# Nanobody mutations against a Polyangium transcription elongation factor

The target is a transcription elongation factor from Polyangium, or possibly one domain of it.

Target sequence: MPEKKTIERARQDQREGKAPSTQAGEFVREEIEHVKEGKHGVKNPKQAIAIALSKARRAGVSVPPPAPGKAKERTRRQAKRDLEKGKKEGPLRKKAA

Starting nanobody, numbered sequentially along the chain: EVQLVESGGGLVQPGGSLTLSCAASGFTISGYLLAWYRQAPGKKRELVAGIVLDHVTFYADSVKGRFTISRDNAKNSVYLQMNSLRAEDTAVYYCAAEDYPFYAPGDEDYWGQGTLVTVSS

In silico complex, binder last:
Amino acid sequence: MPEKKTIERARQDQREGKAPSTQAGEFVREEIEHVKEGKHGVKNPKQAIAIALSKARRAGVSVPPPAPGKAKERTRRQAKRDLEKGKKEGPLRKKAA
Amino acid sequence: EVQLVESGGGLVQPGGSLTLSCAASGFTISGYLLAWYRQAPGKKRELVAGIVLDHVTFYADSVKGRFTISRDNAKNSVYLQMNSLRAEDTAVYYCAAEDYPFYAPGDEDYWGQGTLVTVSS
């Protein structure tokens, strides 16, 4: 689960009109801290970034899935499921315009 | 062909500064996790700094406030500005371009050959 600080920072990024990649960056910084502290059993930065993007999507940040051919189909499907969950339940979900 | 070439290492006194450069050829650095790692004698390689999503930066606690990672897409290059250097910063520094959001081992990553930084009185 993302820390409250991470959600608050990402929400502020949204209010300032910053890109989804900036909003997701808050989650990346948190996951990198978890690697340094030995949390979650994550071994390397690539894995930490993948986890962070999944968390950001589930929180409602509109980070697109990887392009076809840039990730395994299993990875792309998980990204889409995370986005769907974030749109329904994420604390950062955008209201219908 | 794909290459990452580091430069800028050398001998410097404590408190000094160095700028490391990493030039990429054969691919475009945008879209990669760009990172600097270091390995001191007898220690495991450790992450020093990274830049991802083109502008999101992160740092090891030991270098926060002293080191700054940056990139220049026009020059296809990555930089590490190192200030307030300490003896414990002595290491071989490696530039890496890592493919993300992939999580499976064996995805293609690119690594430089390394540049030595020695901080000594």

All structures and binding outcomes here are computational predictions, and none has been measured.

## Leucine 53 to histidine, histidine 55 to glutamine, proline 101 to leucine, tyrosine 103 to tryptophan

This candidate ranks worse than the starting design. Originally, the binder's CDR2 loop packs Leu53 against target Ser21 and hydrogen-bonds through His55 to target Thr22. In CDR3, Pro101 grazes target Leu53 and Pro66, while Tyr103 rests on target Thr75. The mutant has no reliable pose, so its contacts are unknown.

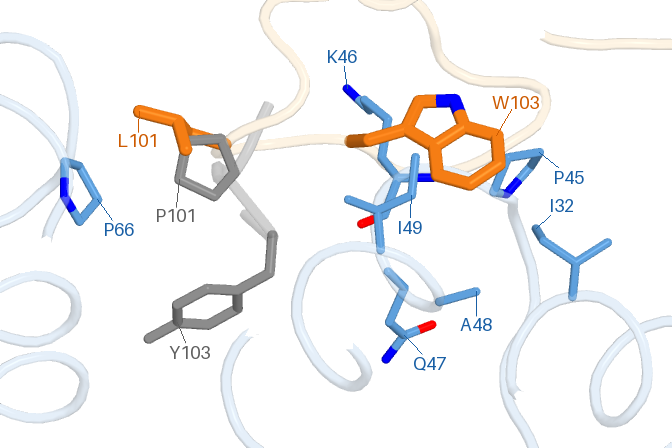
Tyrosine 103 to tryptophan and proline 101 to leucine are overlaid on the earlier pose, with old side chains gray, new ones orange and target residues, including Ile49 and Pro66, blue. Only one of the repeated predictions is pictured each time, with dashes for its possible hydrogen bonds; the discussion ignores those that don't recur across predictions.

## Threonine 57 to glutamine, phenylalanine 58 to isoleucine, proline 101 to valine

Predicted affinity decreases. In the starting binder, Thr57 makes a backbone hydrogen bond to target Arg29, and Phe58 covers target Val28 and Ile32. Isoleucine may cover this hydrophobic patch less fully than a ring, though the candidate cannot be placed with confidence.

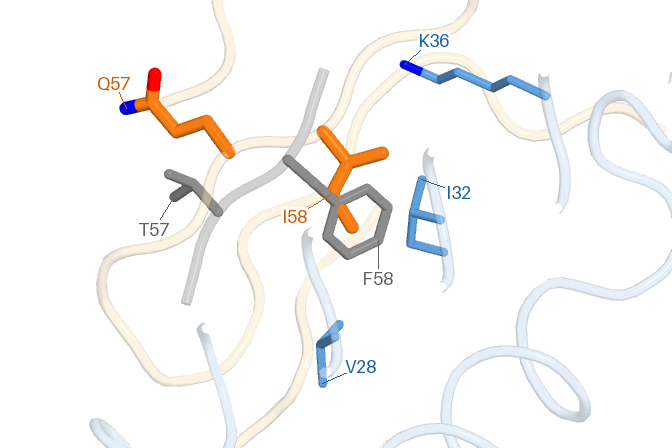
Phenylalanine 58 to isoleucine and threonine 57 to glutamine appear with target Val28, Ile32 and Lys36.

## Histidine 55 to glutamine, threonine 57 to tryptophan, aspartate 99 to glutamate

The candidate is predicted to bind worse than the start. Two mutations replace residues that hydrogen-bond to target Thr22 and Arg29, and the third lengthens a CDR3 acid that only brushes target Lys46. Tryptophan might be too bulky here, but no dependable pose confirms that.

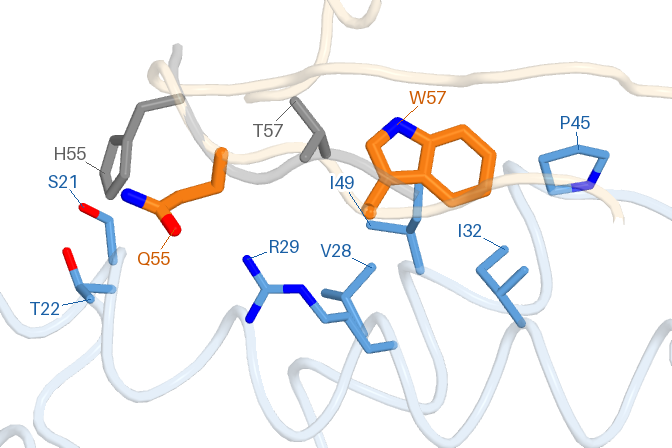
Histidine 55 to glutamine and threonine 57 to tryptophan are overlaid near target Thr22 and Arg29.

## Phenylalanine 58 to methionine, phenylalanine 102 to proline, tyrosine 103 to valine

This combination ranks worse. It removes three aromatic rings: Phe58 from target Val28 and Ile32, Phe102 from target Lys70 and Ala71, and Tyr103 from target Thr75. Lost packing is a plausible cause, although the new arrangement is uncertain.

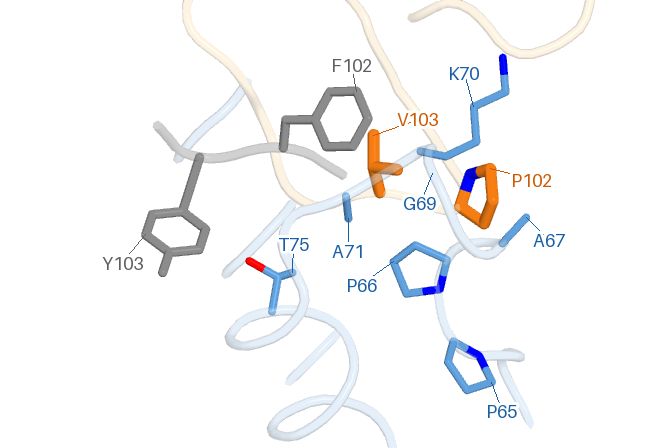
Tyrosine 103 to valine and phenylalanine 102 to proline are overlaid near target Lys70, Ala71 and Thr75.

## Leucine 53 to serine, tyrosine 59 to serine, phenylalanine 102 to methionine

Predicted affinity falls below that of the start. The serines shorten CDR2 residues that pack against target Ser21 and skim target Lys36, while methionine replaces the ring on target Lys70 and Ala71. The model gives no trustworthy picture of the replacements.

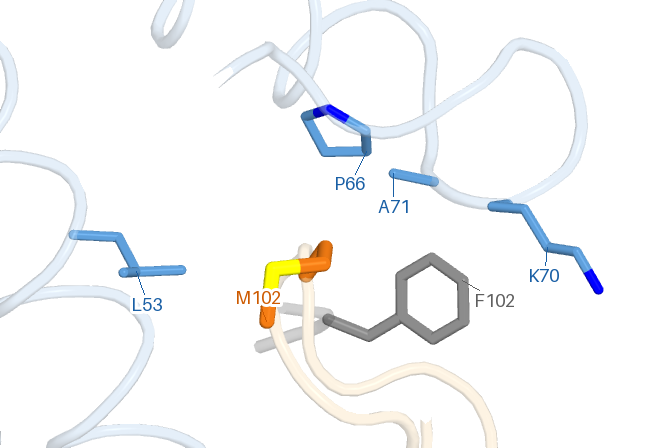
Phenylalanine 102 to methionine is overlaid near target Lys70 and Ala71.

## Leucine 33 to tyrosine, valine 52 to leucine, tyrosine 100 to aspartate, proline 101 to leucine

The result ranks worse, leaving the start as the best design so far. Binder Leu33, Val52 and Tyr100, one from each CDR, all converge on target Ile49. Extra bulk and a charge may suit that nonpolar spot poorly, but the mutant's placement is unresolved.

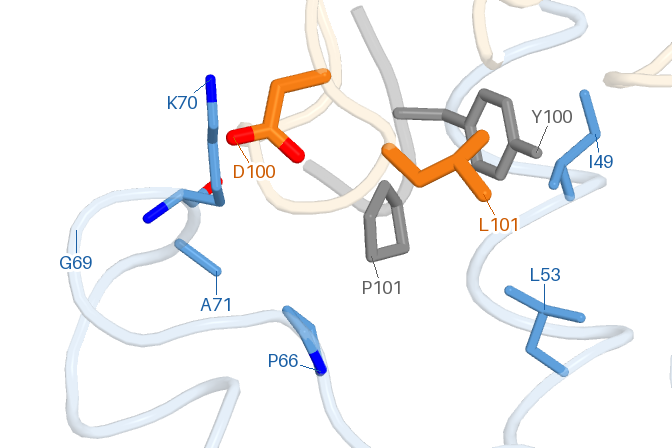
Proline 101 to leucine and tyrosine 100 to aspartate are overlaid near target Ile49, Leu53 and Pro66.

## Histidine 55 to glutamine, phenylalanine 58 to leucine, aspartate 107 to tyrosine

Binding is predicted to be worse. Binder Asp107 in CDR3 has no steady partner, whereas His55 bonds to target Thr22 and Phe58 lies on target Val28 and Ile32. That casts suspicion on the CDR2 mutations, without a reliable pose to settle it.

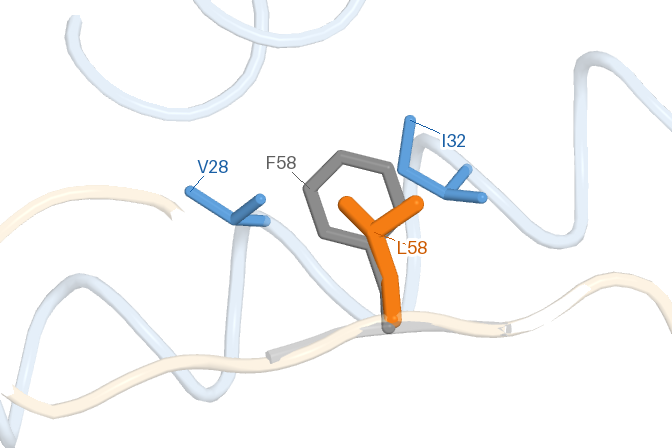
Phenylalanine 58 to leucine is overlaid beside target Val28 and Ile32.

## Leucine 33 to methionine, tyrosine 100 to proline, phenylalanine 102 to glycine

Predicted affinity increases, and this becomes the best design so far. Binder Met33 keeps leucine's packing on target Pro45 and Ile49. Pro100 gives up tyrosine's contact with target Ile49, and Gly102 trades packing on target Lys70 and Ala71 for light contact with target Leu53 and Thr75.

These sparser contacts do not explain the gain. The pose shifts, however, so rigid proline and flexible glycine may let CDR3 adopt a better-fitting shape.

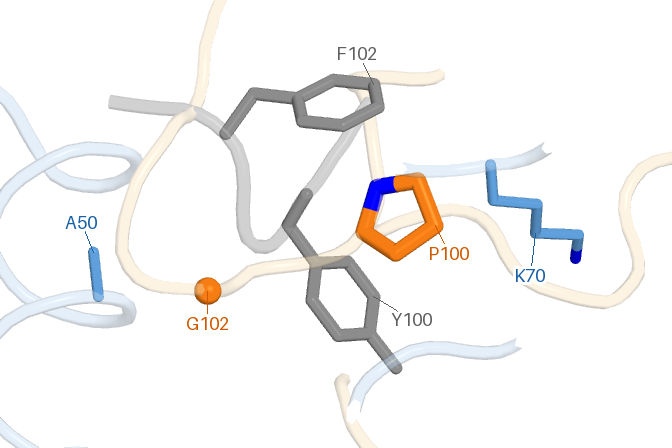
Phenylalanine 102 to glycine and tyrosine 100 to proline appear on superimposed binders with target Ala50 and Lys70.

## Glycine 102 to tyrosine, proline 105 to glutamate, glycine 106 to threonine

This candidate ranks far worse than the best design so far. Binder Gly102 lightly touches target Leu53 and Thr75, while Pro105 and Gly106 have no steady partners. No convincing pose emerges, perhaps because replacing two glycines restricts how the loop can bend.

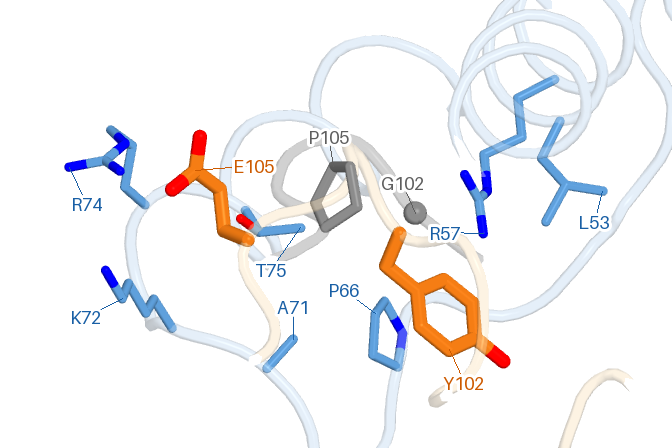
Glycine 102 to tyrosine and proline 105 to glutamate appear with target Leu53, Arg57 and Thr75.

## Proline 101 to isoleucine, glycine 102 to arginine, aspartate 107 to phenylalanine

Predicted affinity decreases sharply. The original residues make only glancing contacts, with target Ala50, Leu53, Thr75 and Lys70. Adding arginine and removing an acid could be unfavorable against this lysine- and arginine-rich surface, though the new contacts cannot be assigned.

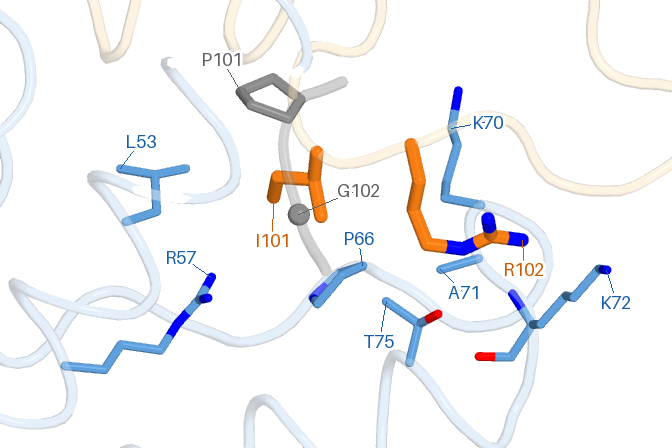
Proline 101 to isoleucine and glycine 102 to arginine appear with target Leu53, Arg57 and Lys70.

## Proline 101 to alanine, glycine 102 to lysine, aspartate 107 to glutamine

The mutant is predicted to bind far worse. It loses proline's constraint near target Ala50, glycine's freedom near target Leu53 and a negative charge near target Lys70. With no credible pose, both loop shape and charge repulsion remain possible causes.

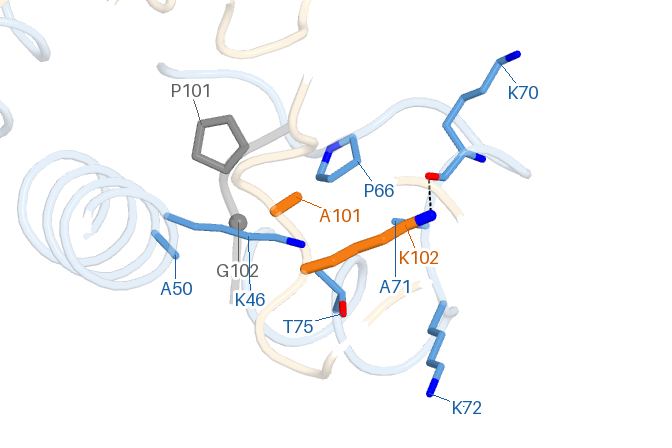
Proline 101 to alanine and glycine 102 to lysine appear with target Ala50, Lys70 and Thr75.

## Histidine 55 to aspartate, aspartate 99 to glycine, alanine 104 to proline, proline 105 to glycine

This candidate ranks better, and all four mutations carry forward. Binder Pro104 packs against target Val63, where alanine had no steady contact. Gly105 newly grazes target Lys70, and Gly99 brushes target Lys46 as aspartate did. Elsewhere, binder Val56 gains packing on target Val28, and Asp107 on target Ala71.

Binder Asp55 loses histidine's hydrogen bonds to target Ser21 and Thr22. The added packing may outweigh that loss, but no single mutation can be credited.

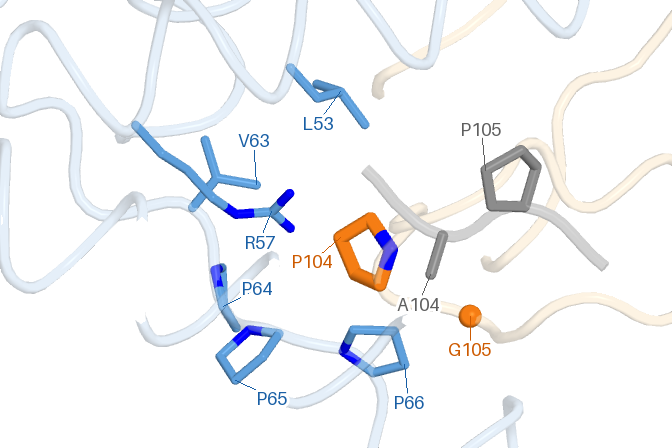
Alanine 104 to proline and proline 105 to glycine appear on superimposed binders with target Val63 and Pro64.

## Leucine 53 to isoleucine, phenylalanine 58 to alanine, glutamate 98 to tryptophan

A large decrease in predicted affinity follows. In the best design so far, binder Leu53 meets target Ser21, Ala24 and Leu53, Phe58 spans target Ile32 and Ile49, and Glu98 lies against target Lys46. Alanine probably leaves a gap and tryptophan removes a complementary charge, although the resulting pose is unreliable.

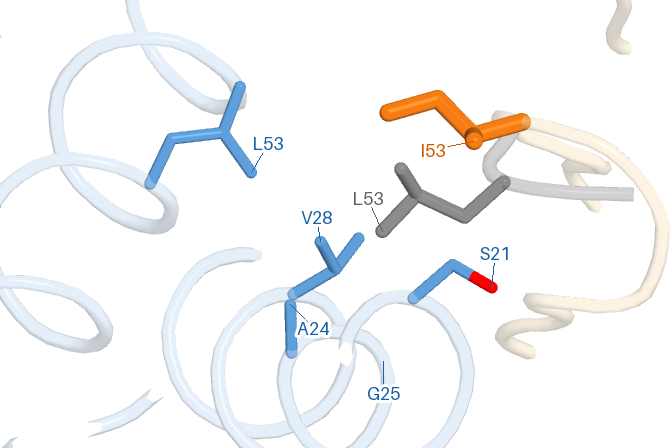
Binder leucine 53 to isoleucine appears with target Ser21, Ala24 and Leu53.

## Glutamate 98 to aspartate, proline 104 to isoleucine, aspartate 107 to glutamate

The candidate ranks far worse. Binder Asp98, one carbon shorter, loses contact with target Lys46, and Ile104 packs on target Pro64 instead of Val63. Binder Tyr103 also comes off target Ile49. Glu107 keeps the backbone bond to target Lys70 and the packing on Ala71, and adds a hydrogen bond to target Thr75, which apparently cannot offset the losses.

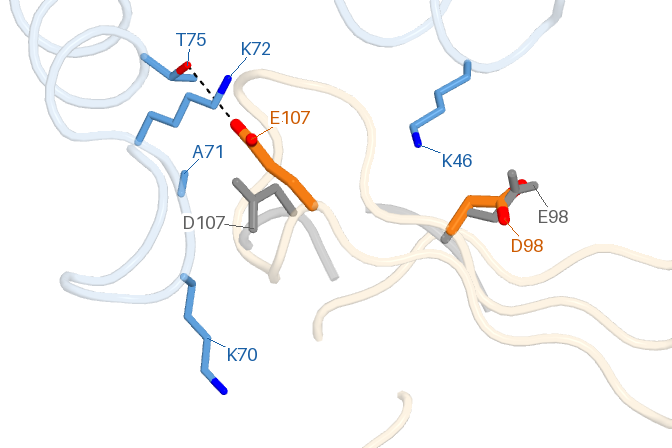
Aspartate 107 to glutamate and glutamate 98 to aspartate appear with target Lys46, Lys70 and Thr75.

## Valine 52 to leucine, glycine 99 to leucine, tyrosine 103 to lysine, aspartate 109 to tyrosine

Predicted binding is far worse. Beforehand, binder Val52 packs on target Val28 and Ile49, and Tyr103 on target Ile49 and Leu53. Gly99 skims target Lys46, with which Asp109 forms a salt bridge. The mutant cannot be placed reliably, but losing that bridge and putting lysine on a hydrophobic patch are both likely costs.

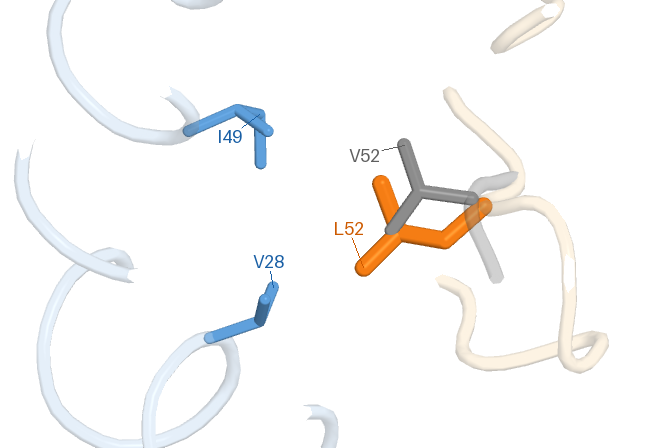
Valine 52 to leucine is overlaid beside target Val28 and Ile49.

## Glycine 31 to aspartate, aspartate 54 to glycine, proline 104 to methionine

Predicted affinity increases, making this the best design so far. Binder Met104 keeps proline's contact with target Val63. Gly54 lightly touches target Ser21, Thr22 and Gly25, where aspartate reached only Ser21, and Asp31 in CDR1 remains without a steady partner.

Binder Glu98 gains a salt bridge to target Lys46, while target Lys36 loses its backbone hydrogen bond with binder Tyr59 and its salt bridge with binder Asp61. Pairing with Lys46 may therefore matter more, though the contacts do not identify the responsible mutation.

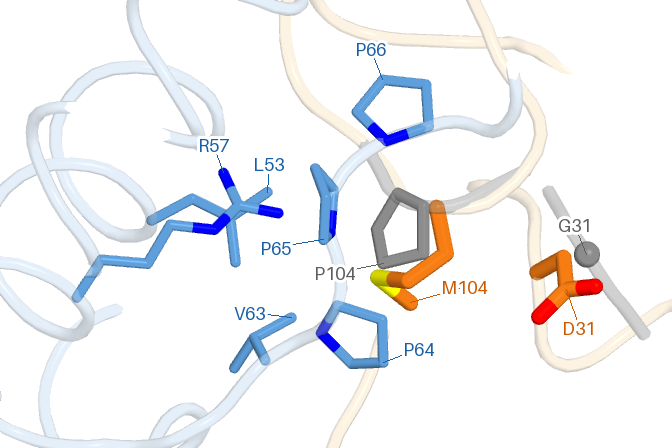
Proline 104 to methionine and glycine 31 to aspartate appear with target Arg57, Val63 and Pro64.

## Glutamate 98 to glutamine, proline 100 to phenylalanine, glycine 102 to leucine, methionine 104 to leucine

This set ranks far worse. Neutral Gln98 loses the salt bridge and only grazes target Lys46. Phe100 packs on target Ile49 and Leu53, where proline met Lys46 and Ile49, and Leu104 moves from target Val63 to Pro64. Leu102 keeps glycine's backbone bond to target Arg57 and adds packing on target Ala50, Leu53 and Thr75.

The added bulk may displace its neighbors: binder Pro101 leaves target Ala50, Tyr103 leaves target Ile49, and Asp107 loses its hydrogen bond to the backbone of target Lys72.

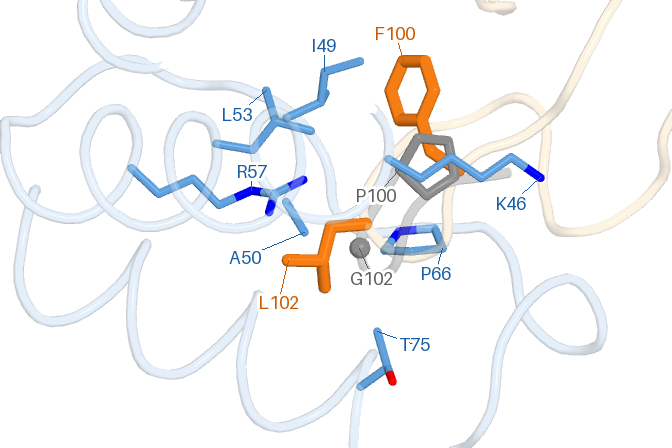
Glycine 102 to leucine and proline 100 to phenylalanine appear with target Ile49, Ala50, Leu53 and Arg57.

## Glycine 102 to methionine, tyrosine 103 to methionine, aspartate 107 to arginine

Predicted affinity drops steeply. Before mutation, binder Gly102 bonds to target Arg57, Tyr103 covers target Ile49 and Leu53, and Asp107 holds target Lys70, Ala71 and Lys72. Arginine cannot accept aspartate's side-chain hydrogen bond and may be repelled by the lysines, but the pose is too uncertain to tell.

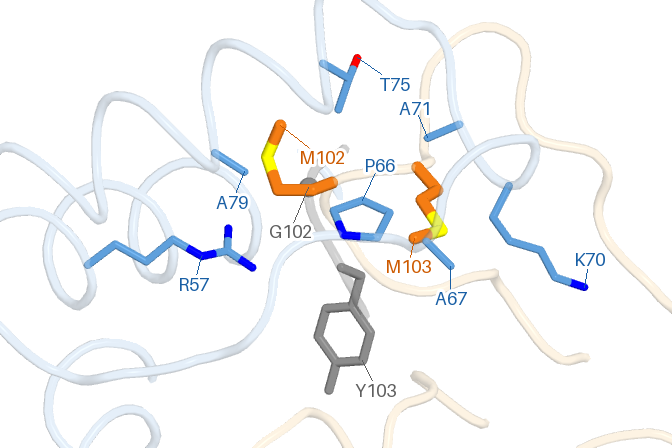
Glycine 102 to methionine and tyrosine 103 to methionine are overlaid near target Arg57, Lys70 and Ala71.

## The final design and what the target favors

The overall best is the candidate that introduces Asp31, Gly54 and Met104 while retaining Met33, Asp55, Gly99, Pro100, Gly102 and Gly105. It ranks far better than the start, with a confidently predicted interface.

Final sequence: EVQLVESGGGLVQPGGSLTLSCAASGFTISDYMLAWYRQAPGKKRELVAGIVLGDVTFYADSVKGRFTISRDNAKNSVYLQMNSLRAEDTAVYYCAAEGPPGYMGGDEDYWGQGTLVTVSS

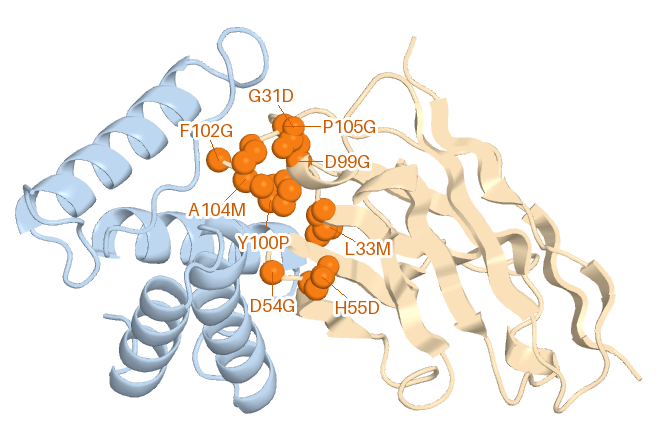
The whole final complex shows the target in pale blue and the binder in pale orange, with side chains that differ from the start as orange spheres.

Because every candidate combines mutations, preferences at single positions are inferences. The predictions favor hydrophobic cover for the target's helices, especially Ile49, which meets binder Met33, Val52, Phe58, Pro100 and Tyr103. Binder Leu47, Leu53 and Val56 extend that cover to target Pro45, Ala24 and Val28, respectively. They also favor acids: binder Glu98 and Asp109 pair with target Lys46, and Asp107 bonds to the target backbone at Lys70 and Lys72.

In CDR3, the favored pattern is Pro100, Pro101 and Gly102, the last bonding through its backbone to target Arg57, with methionine or proline at 104 reaching target Val63. The predictions argue against replacing Pro101 or Tyr103, shrinking Phe58, enlarging Gly102, shortening or neutralizing Glu98, and bringing positive charge into CDR3.